Side-chain swaps in a minibinder against 7-cyano-7-deazaguanine synthase

The target was 7-cyano-7-deazaguanine synthase from Cupriavidus taiwanensis.

Target sequence: MTQRAIVLLSGGLDSATVLAMARAQGFETYALSMRYGQRHSSELEAAKRVAAALGAVRHEIVDLDLRRFGGSALTDDALEVPTDGASGGIPVTYVPARNTIMLSLALGWAEAVGGRDLFFGANAVDYSGYPDCRPEYVAAYETLANLATKAGVEGDRFRVHAPIIDMTKGEIIRAGIALGVDYSLTVSCYQADDDGRACGVCDSCRIRRAGFEAAGVPDPTRYQAAA

Starting binder sequence: MRVGGYSLEITIEDEIRRGREVFVAYLKIFKNGEFVEEVIVAFIKMFQMFHAKNTEDAKREIREFMENIFESRAKKLQ

Folding the sequences together gives this model.
Amino acid sequence: MTQRAIVLLSGGLDSATVLAMARAQGFETYALSMRYGQRHSSELEAAKRVAAALGAVRHEIVDLDLRRFGGSALTDDALEVPTDGASGGIPVTYVPARNTIMLSLALGWAEAVGGRDLFFGANAVDYSGYPDCRPEYVAAYETLANLATKAGVEGDRFRVHAPIIDMTKGEIIRAGIALGVDYSLTVSCYQADDDGRACGVCDSCRIRRAGFEAAGVPDPTRYQAAA
Amino acid sequence: MRVGGYSLEITIEDEIRRGREVFVAYLKIFKNGEFVEEVIVAFIKMFQMFHAKNTEDAKREIREFMENIFESRAKKLQ
């Protein structure tokens, strides 16, 4: 019985690794990307390259414009992306309920295609300030998925997988390379330009750069020219 | 298990990482008996408790996954 998994695919390093891990577990992978808050349009182009490279059998891109809600430096032009490193509390780059919204779309798609497995790139090591990247959240969402669906209430249970949740970036990169992920295809920067070049100074860029260093792998990231 | 001149060693440890119970799988890859590289994957127990009936089953599933990583890597290294 070939099992189908829905994989949230942002075009970033973490989600690319998760897609490869789902494939390595024997799943047919169905990749789901969201087009929202268009500060990062190059991420969707990266998601398409990654989905093709890692053999996703379908890749769906759903339009949902979260900019109309605001409240995040990633979706609200009035908020600045921090350049000074980590801050206390929940970061301004947190997009309200993003993983919950994305997983709920994935849940609907999974039930429609007869899949029971949802994969996403939540990581509590590098993103501990994000409430929707914590193990407690993952457990709660899986409970919700099985209460909220016909399949779940009938005993055909959904699983929510966060396979990189307790891994360092260096560990993620080593595993991804072993699984054949080409990280030059990915875009992780909160402020990438239209060509996908990274700003080099946002939290995501700092974590990514340090990850390649920790993994002992040359950093394949293309960086923007200094102003 | 071997792929060409490559062989593997897998160990799975119960650890506490960042206040959480995890299984940590260490995959060491060797070429003709010499160490080449190591891949580490951590698996939080909450996922395993939903899917496996016991620790032995969970560790068997983890070993299979690490073997798949090895096969992928060894083929690429050849």
């Amino acid at each position: 019985m070939t099992q189908r998994a829905i994989v949230l695919l942002s075009g970033g390093l973490d989600s690319a690794t998760v897609l490869a891990m789902a494939r390595a577990q024997g799943f047919e992978t169905y990749a789901l990307s969201m087009r929202y808050g268009q500060r990062h349009s190059s991420e969707l182009e990266a998601a398409k390259r990654v989905a093709a490279a890692l053999g996703a059998v379908r890749h769906e891109i759903v339009d949902l414009d979260l900019r109309r809600f605001g409240g995040s430096a990633l979706t609200d032009d009035a908020l600045e992306v921090p350049t000074d490193g980590a801050s206390g509390g929940i970061p301004v780059t947190y997009v309200p309920a993003r993983n919950t919204i994305m997983l709920s779309l994935a849940l609907g798609w999974a039930e429609a295609v007869g899949g029971r497995d949802l994969f996403f790139g939540a990581n509590a090591v590098d993103y501990s300030g994000y409430p929707d990247c914590r193990p407690e959240y993952v457990a709660a969402y899986e409970t919700l998925a099985n209460l909220a669906t016909k399949a779940g209430v009938e005993g055909d249970r959904f699983r929510v997988h966060a396979p990189i949740i307790d891994m360092t970036k260096g560990e993620i990169i080593r595993a991804g390379i072993a699984l054949g992920v080409d990280y030059s295809l990915t875009v992780s920067c909160y402020q990438a330009d239209d060509d996908g070049r990274a700003c080099g100074v946002c939290d995501s860029c700092r974590i990514r750069r340090a990850g390649f260093e920790a993994a002992g792998v040359p950093d394949p990231t293309r960086y923007q020219a200094a102003a | 298990m071997r792929v060409g001149g490559y062989s593997l060693e897998i160990t799975i440890e119960d650890e506490i990482r960042r206040g959480r119970e995890v299984f940590v799988a260490y995959l060491k890859i060797f070429k003709n008996g010499e160490f080449v590289e190591e891949v580490i994957v951590a698996f939080i127990k909450m996922f395993q408790m939903f899917h496996a009936k016991n620790t032995e089953d969970a560790k068997r599933e983890i070993r299979e996954f690490m073997e798949n990583i090895f096969e992928s890597r060894a083929k690429k290294l050849q």

All structures and outcomes here came from computational prediction, not from measurement in an assay.

The first variant, R17W, ranked far lower than the starting design, which remained the incumbent. In the binder's first strand, R17 had formed salt bridges with the target's D166 and E171. With tryptophan there, the binder could not be placed reliably on the target. A bulky, neutral ring cannot balance acidic side chains, so the loss of charge pairing was a likely cause.

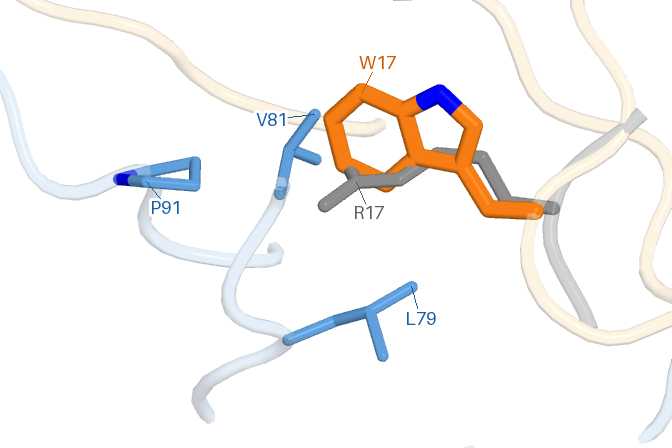
R17W with target L79, V81 and P91, the old binder overlaid on the new pose, showing the old side chain in gray, the new one in orange and target residues in blue. Each close-up shows one of several predicted models, with close polar atoms joined by dashes; the text goes by what most predictions agree on, which may be fewer bonds.

F47T, in the binder's first helix, was predicted to be tolerated, leaving the incumbent in place. The phenylalanine had made no consistent contact, whereas threonine rested against target P135. Binder M46 also reached target E136, and binder H51 hydrogen-bonded to the backbone of target V160. These added contacts did not translate into a higher rank.

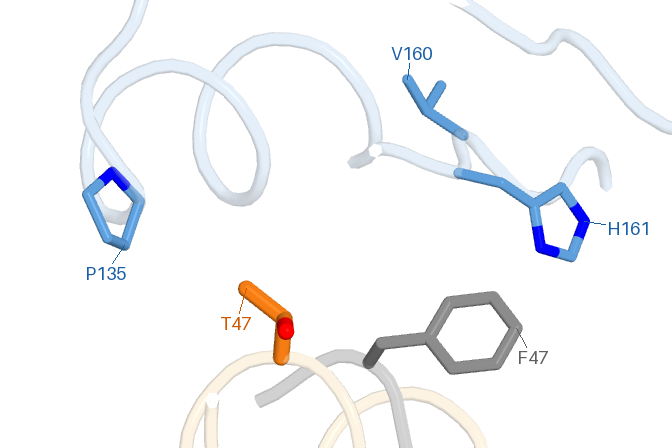
F47T beside target P135, V160 and H161.

With F47L, the modelled interface improved, and this variant became the incumbent. Leucine settled against the target's P135, V138, A139 and I165, a nonpolar patch that phenylalanine had not steadily engaged. Shape probably mattered: leucine could fit where a rigid aromatic ring did not, while covering more of the patch than the small, partly polar threonine.

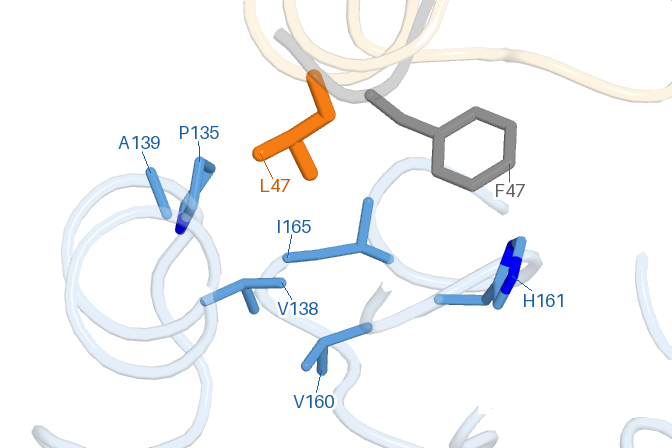
F47L among target P135, V138, A139 and I165.

Next door, M46L left the ranking essentially unchanged and was not kept. Binder M46 had lain against target P135, and leucine made no lasting contact in its place. That contact appeared dispensable, perhaps because binder L47 already covered the same proline.

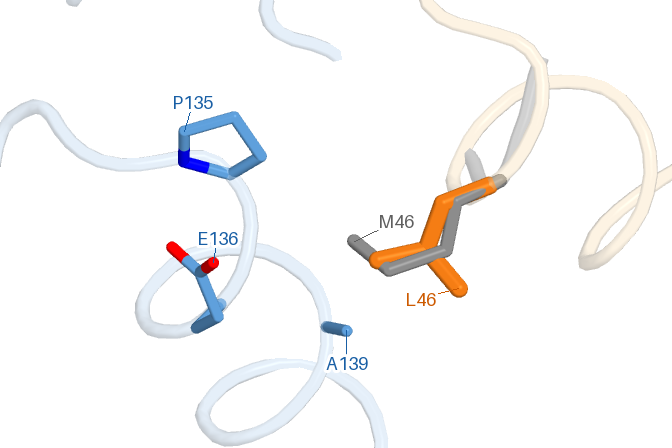
M46L near target P135, E136 and A139.

R20Y, in the binder's second strand, was predicted to impair binding severely and was discarded. Arginine had leaned on target P135 while forming a salt bridge with target E136, and the tyrosine variant had no dependable binding pose. Tyrosine can stack against proline but carries no positive charge, which suggested that arginine's combination of reach and charge mattered here.

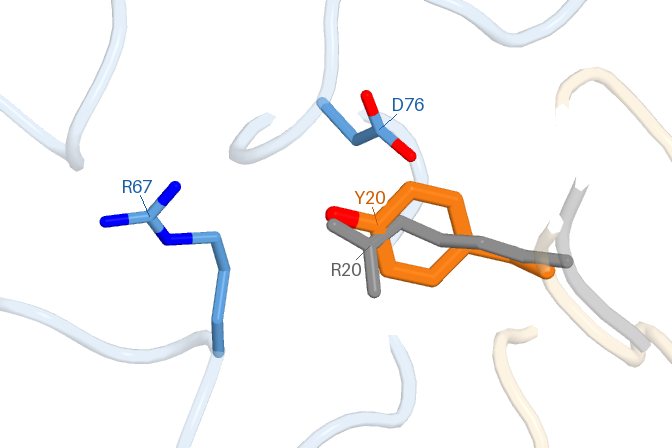
R20Y with target R67 and D76, the old binder superimposed on the new pose.

The loop swap R18N ranked about level with the incumbent and did not replace it. Binder R18 had touched target V125 and paired with target D166, while asparagine only grazed V125. Elsewhere, binder H51 and F65 gained contacts as binder S72 and R73 lost some. Unlike the strand arginines, this one could give up its salt bridge at no apparent net cost.

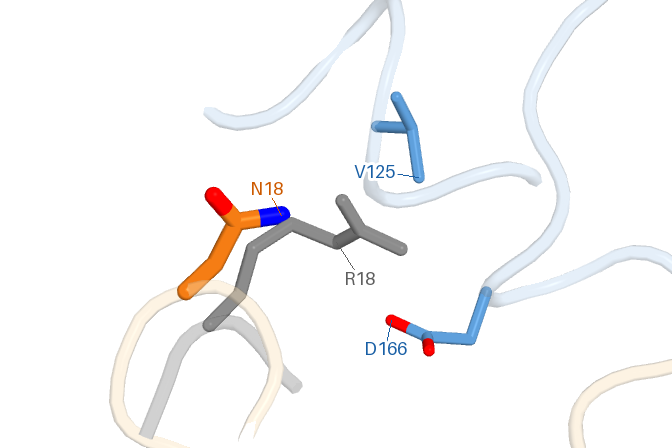
R18N alongside target V125 and D166.

The combination R18N/N68K/K76Q ranked slightly higher, and all three swaps were carried forward. Binder N18 made only glancing contact with target V125 and D166. In the binder's second helix, K68 lost the hydrogen bond that asparagine had made to the backbone of target A24. Further along, K76 had merely brushed target G180, whereas Q76 hydrogen-bonded to the backbone of target I177 and A178. Binder V22 also met target D166, and binder R73 came near the similarly charged target R174. An amide suits the exposed backbone at the end of a target helix, making Q76 a plausible contributor, but this variant could not assign the small gain to any one swap.

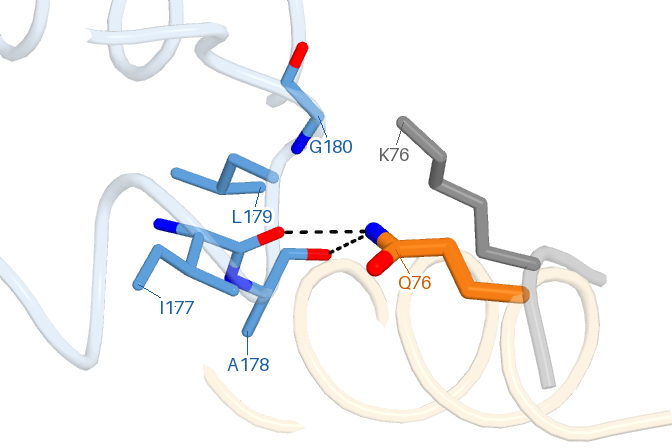
K76Q next to target I177, A178, L179 and G180.

R17N/E38S/Q76D was predicted to be highly damaging, so the incumbent stood. Binder R17 had held target D166 through packing and a backbone hydrogen bond, and target E171 through a salt bridge. Binder E38 had only skimmed target R174, while binder Q76 had bonded to the target backbone. The variant yielded no trustworthy pose from which to read new contacts. Losing R17 was a reasonable suspect given R17W, although the other swaps may have shared the blame.

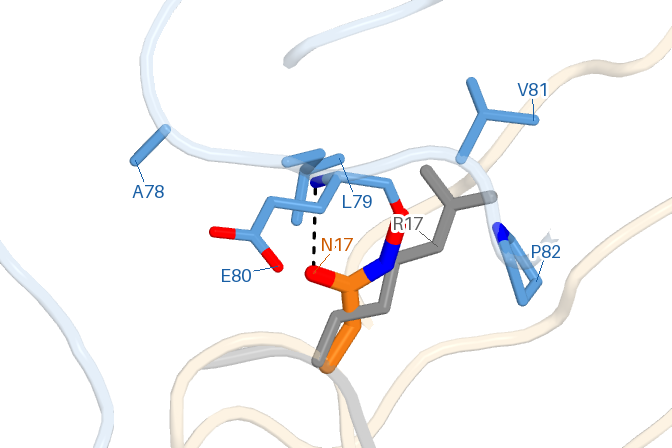
R17N with target A78, L79, E80, V81 and P82, the old binder aligned to the new pose.

With F65L, in the binder's second helix, the modelled interface deteriorated, and phenylalanine was retained. Its ring had rested on target M21 and Q25, while leucine only just reached those residues and target A24. New contacts from binder V41 and M49 did not compensate. The same exchange had helped at binder position 47, but this site seemed to need the ring's longer, broader surface.

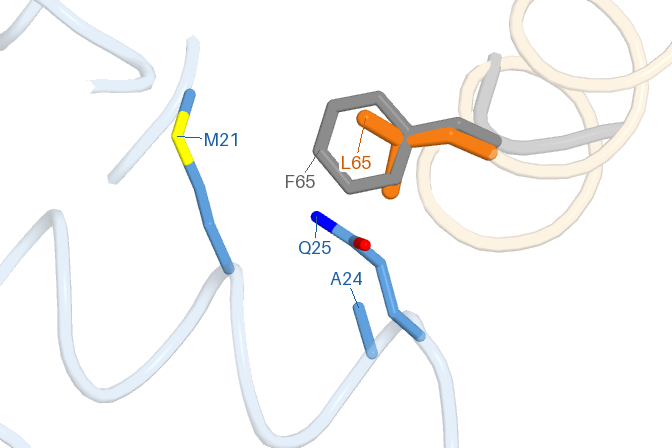
F65L facing target M21, A24 and Q25.

E34K, in the binder's third strand, was predicted to be neutral and was not adopted. Neither side chain engaged the target consistently, which probably explained why a charge reversal mattered so little. Meanwhile, binder R20 switched its salt bridge from target E136 to D166, and binder Q48 picked up contact with target A139.

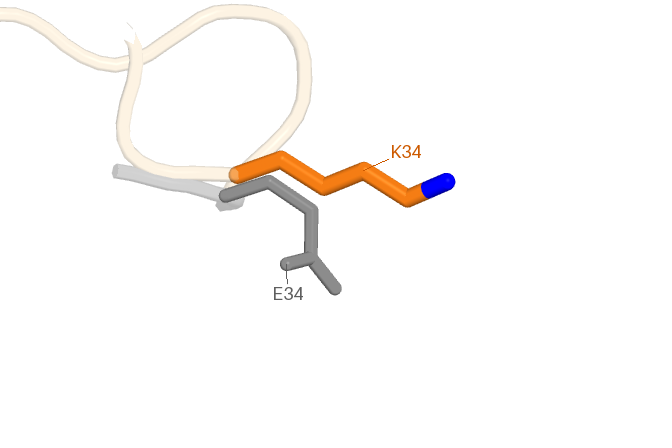
E34K, with no target residue near enough to draw.

V39M, in the same strand, ranked far below the incumbent and was dropped. Valine had sat against target A175, whereas methionine lay against target A178 instead. Binder E37 lost its salt bridge with target R174, and binder R20 again switched partners, though that switch had been harmless with E34K. One inference was that the strand approached this target helix too closely to take a long side chain without shifting.

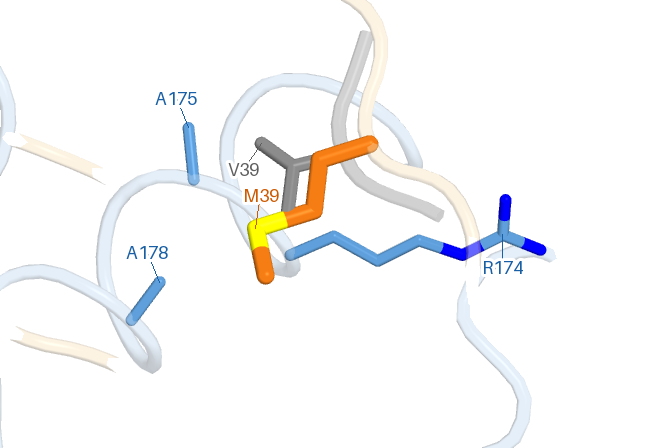
V39M beside target R174, A175 and A178.

L47I made little difference to the ranking, and leucine stayed. Isoleucine kept contact with target P135, V138 and I165 but not A139. Binder M46 and H51 gained contacts, while the bridge from binder E37 to target R174 disappeared, so its loss alone was unlikely to explain V39M. The nonpolar patch apparently accepted either medium-sized aliphatic side chain.

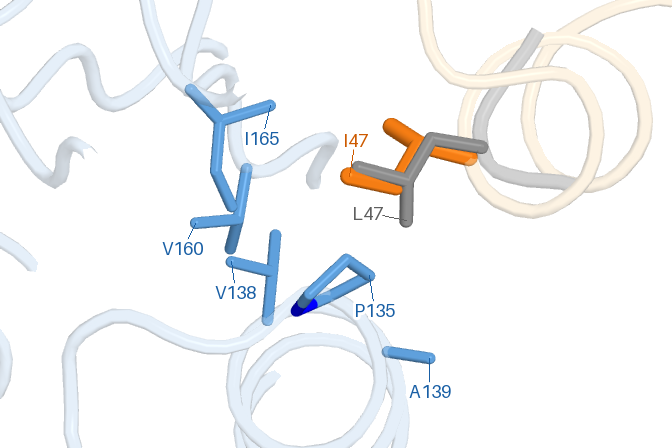
L47I among target P135, V138, A139 and I165.

F50R, in the binder's first helix, was predicted to improve binding and gave the new incumbent. Phenylalanine had simply lain against target E142, offering nothing to its charge. Arginine preserved that packing, formed a salt bridge with E142 and hydrogen-bonded to the backbone of target V160. The better match to an acidic, polar spot probably outweighed the lost contact between binder V22 and target D166.

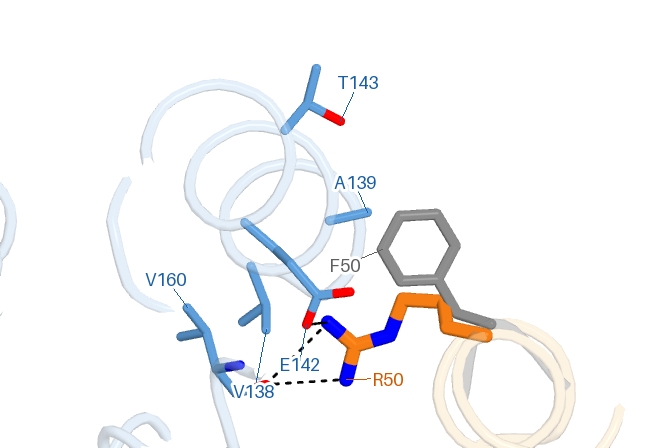
F50R with target V138, A139, E142, T143 and V160.

Q76V was predicted to be tolerated but was not carried forward. Valine, whose side chain cannot form hydrogen bonds, gave up glutamine's links to the backbone of target I177 and A178 and made no stable contact. Those bonds therefore seemed to count for little in this incumbent, a further reason not to credit Q76 alone for the earlier gain.

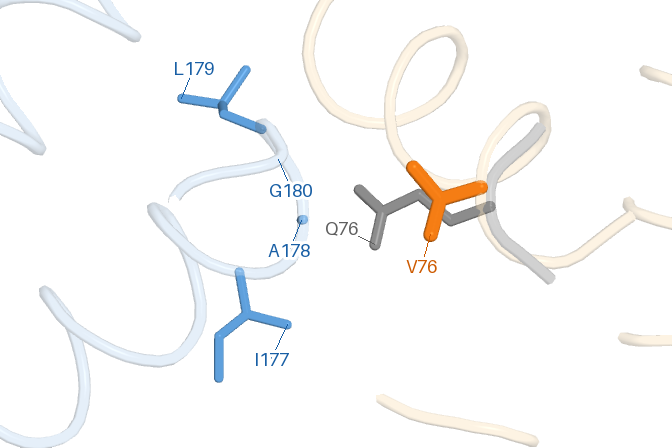
Q76V near target I177, A178, L179 and G180.

E34K/R50L/H51R ranked on a par with the incumbent, which was retained. Binder K34 had no regular partner on the target. Binder L50 touched target A139 but surrendered arginine's interactions with target E142 and V160. Binder H51 had hydrogen-bonded to E142 and rested on target R159; R51 kept the R159 contact and took over both the E142 salt bridge and the V160 backbone bond. An arginine at either binder position thus appeared able to serve this site, although neither helix swap was tested alone.

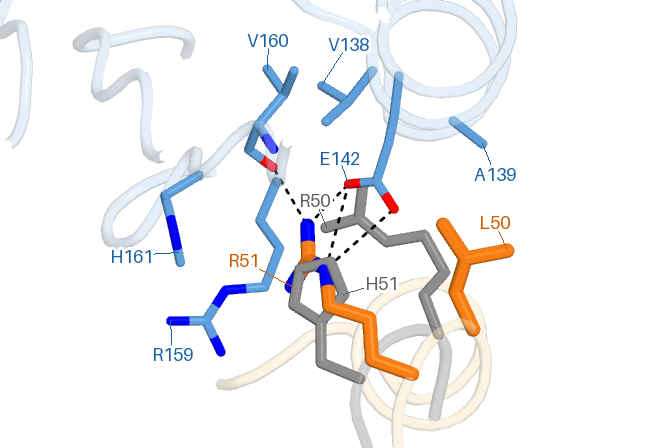
H51R and R50L with target A139, E142, R159 and V160.

With A42N, in the binder's third strand, the modelled interface held steady, and alanine stayed. Asparagine maintained alanine's contact with target D166 and added hydrogen bonds to that residue's backbone and to target E171. The contacts did not explain the lack of a gain, though polar groups generally pay for new bonds by giving up bonds to water.

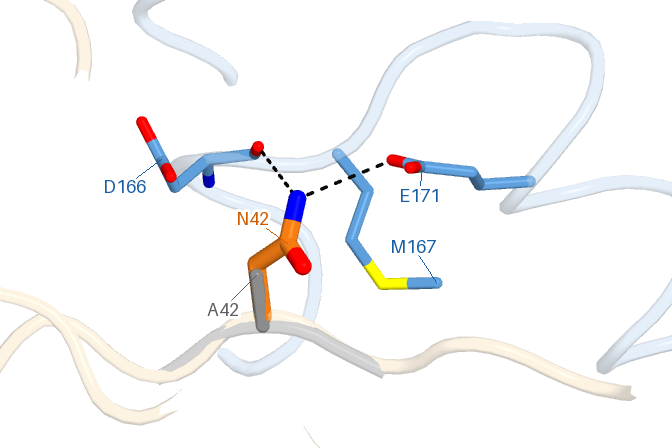
A42N beside target D166, M167 and E171.

V41M ranked much like the incumbent and was not taken up. Valine had contacted target M167, and methionine kept that contact while extending to target M21. There seemed to be room for a longer side chain here, in contrast to binder position 39, but no reward for filling it.

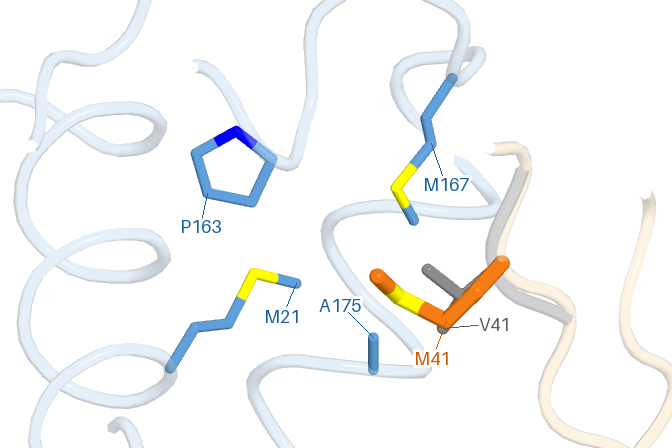
V41M amid target M21, P163, M167 and A175.

I40Q was predicted to leave binding about the same, and the incumbent stood. Isoleucine and glutamine both lay against target E171, with no new hydrogen bond from the amide. This strand position appeared to supply simple surface contact, which either a nonpolar or a polar side chain could provide.

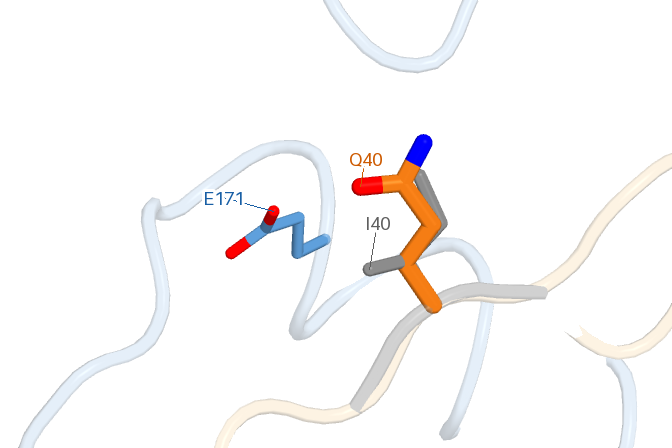
I40Q next to target E171.

The best design overall was the incumbent established by F50R. It carried R18N/F47L/F50R/N68K/K76Q, ranked far higher than the start and had a confidently predicted interface.

Final binder sequence: MRVGGYSLEITIEDEIRNGREVFVAYLKIFKNGEFVEEVIVAFIKMLQMRHAKNTEDAKREIREFMEKIFESRAKQLQ

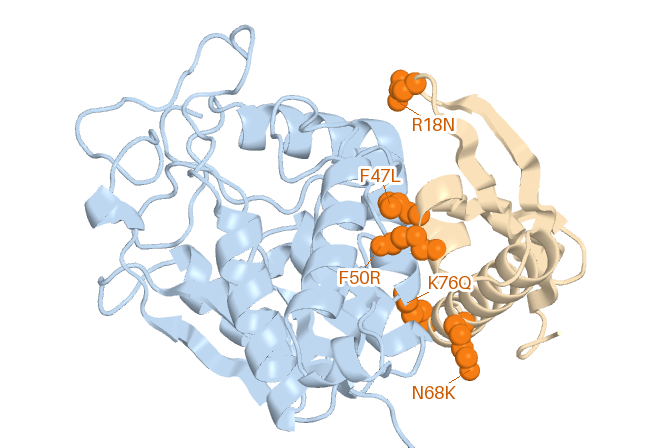
The whole final complex, with the target in pale blue, the binder in pale orange and side chains that differ from the start as orange spheres.

Against this target, the predictions favored arginines directed at acidic residues: binder R17 at target D166 and E171, binder R20 at target E136, and binder R50 at target E142 and the V160 backbone, with binder position 51 a possible alternative to 50. They also favored nonpolar side chains sized to their sites. That meant leucine or isoleucine at binder position 47 for the target patch around P135, V138 and I165, a compact valine at binder position 39 against target A175, and phenylalanine at binder position 65 over target M21 and Q25.

Binder positions 18, 34, 40, 41, 42, 46 and 76 tolerated the single swaps tried, and extra contacts at 41 or 42 brought no predicted advantage. The changes to avoid, by these predictions, were replacing binder R17 or R20 with uncharged residues such as aromatics, lengthening binder V39 and shrinking binder F65.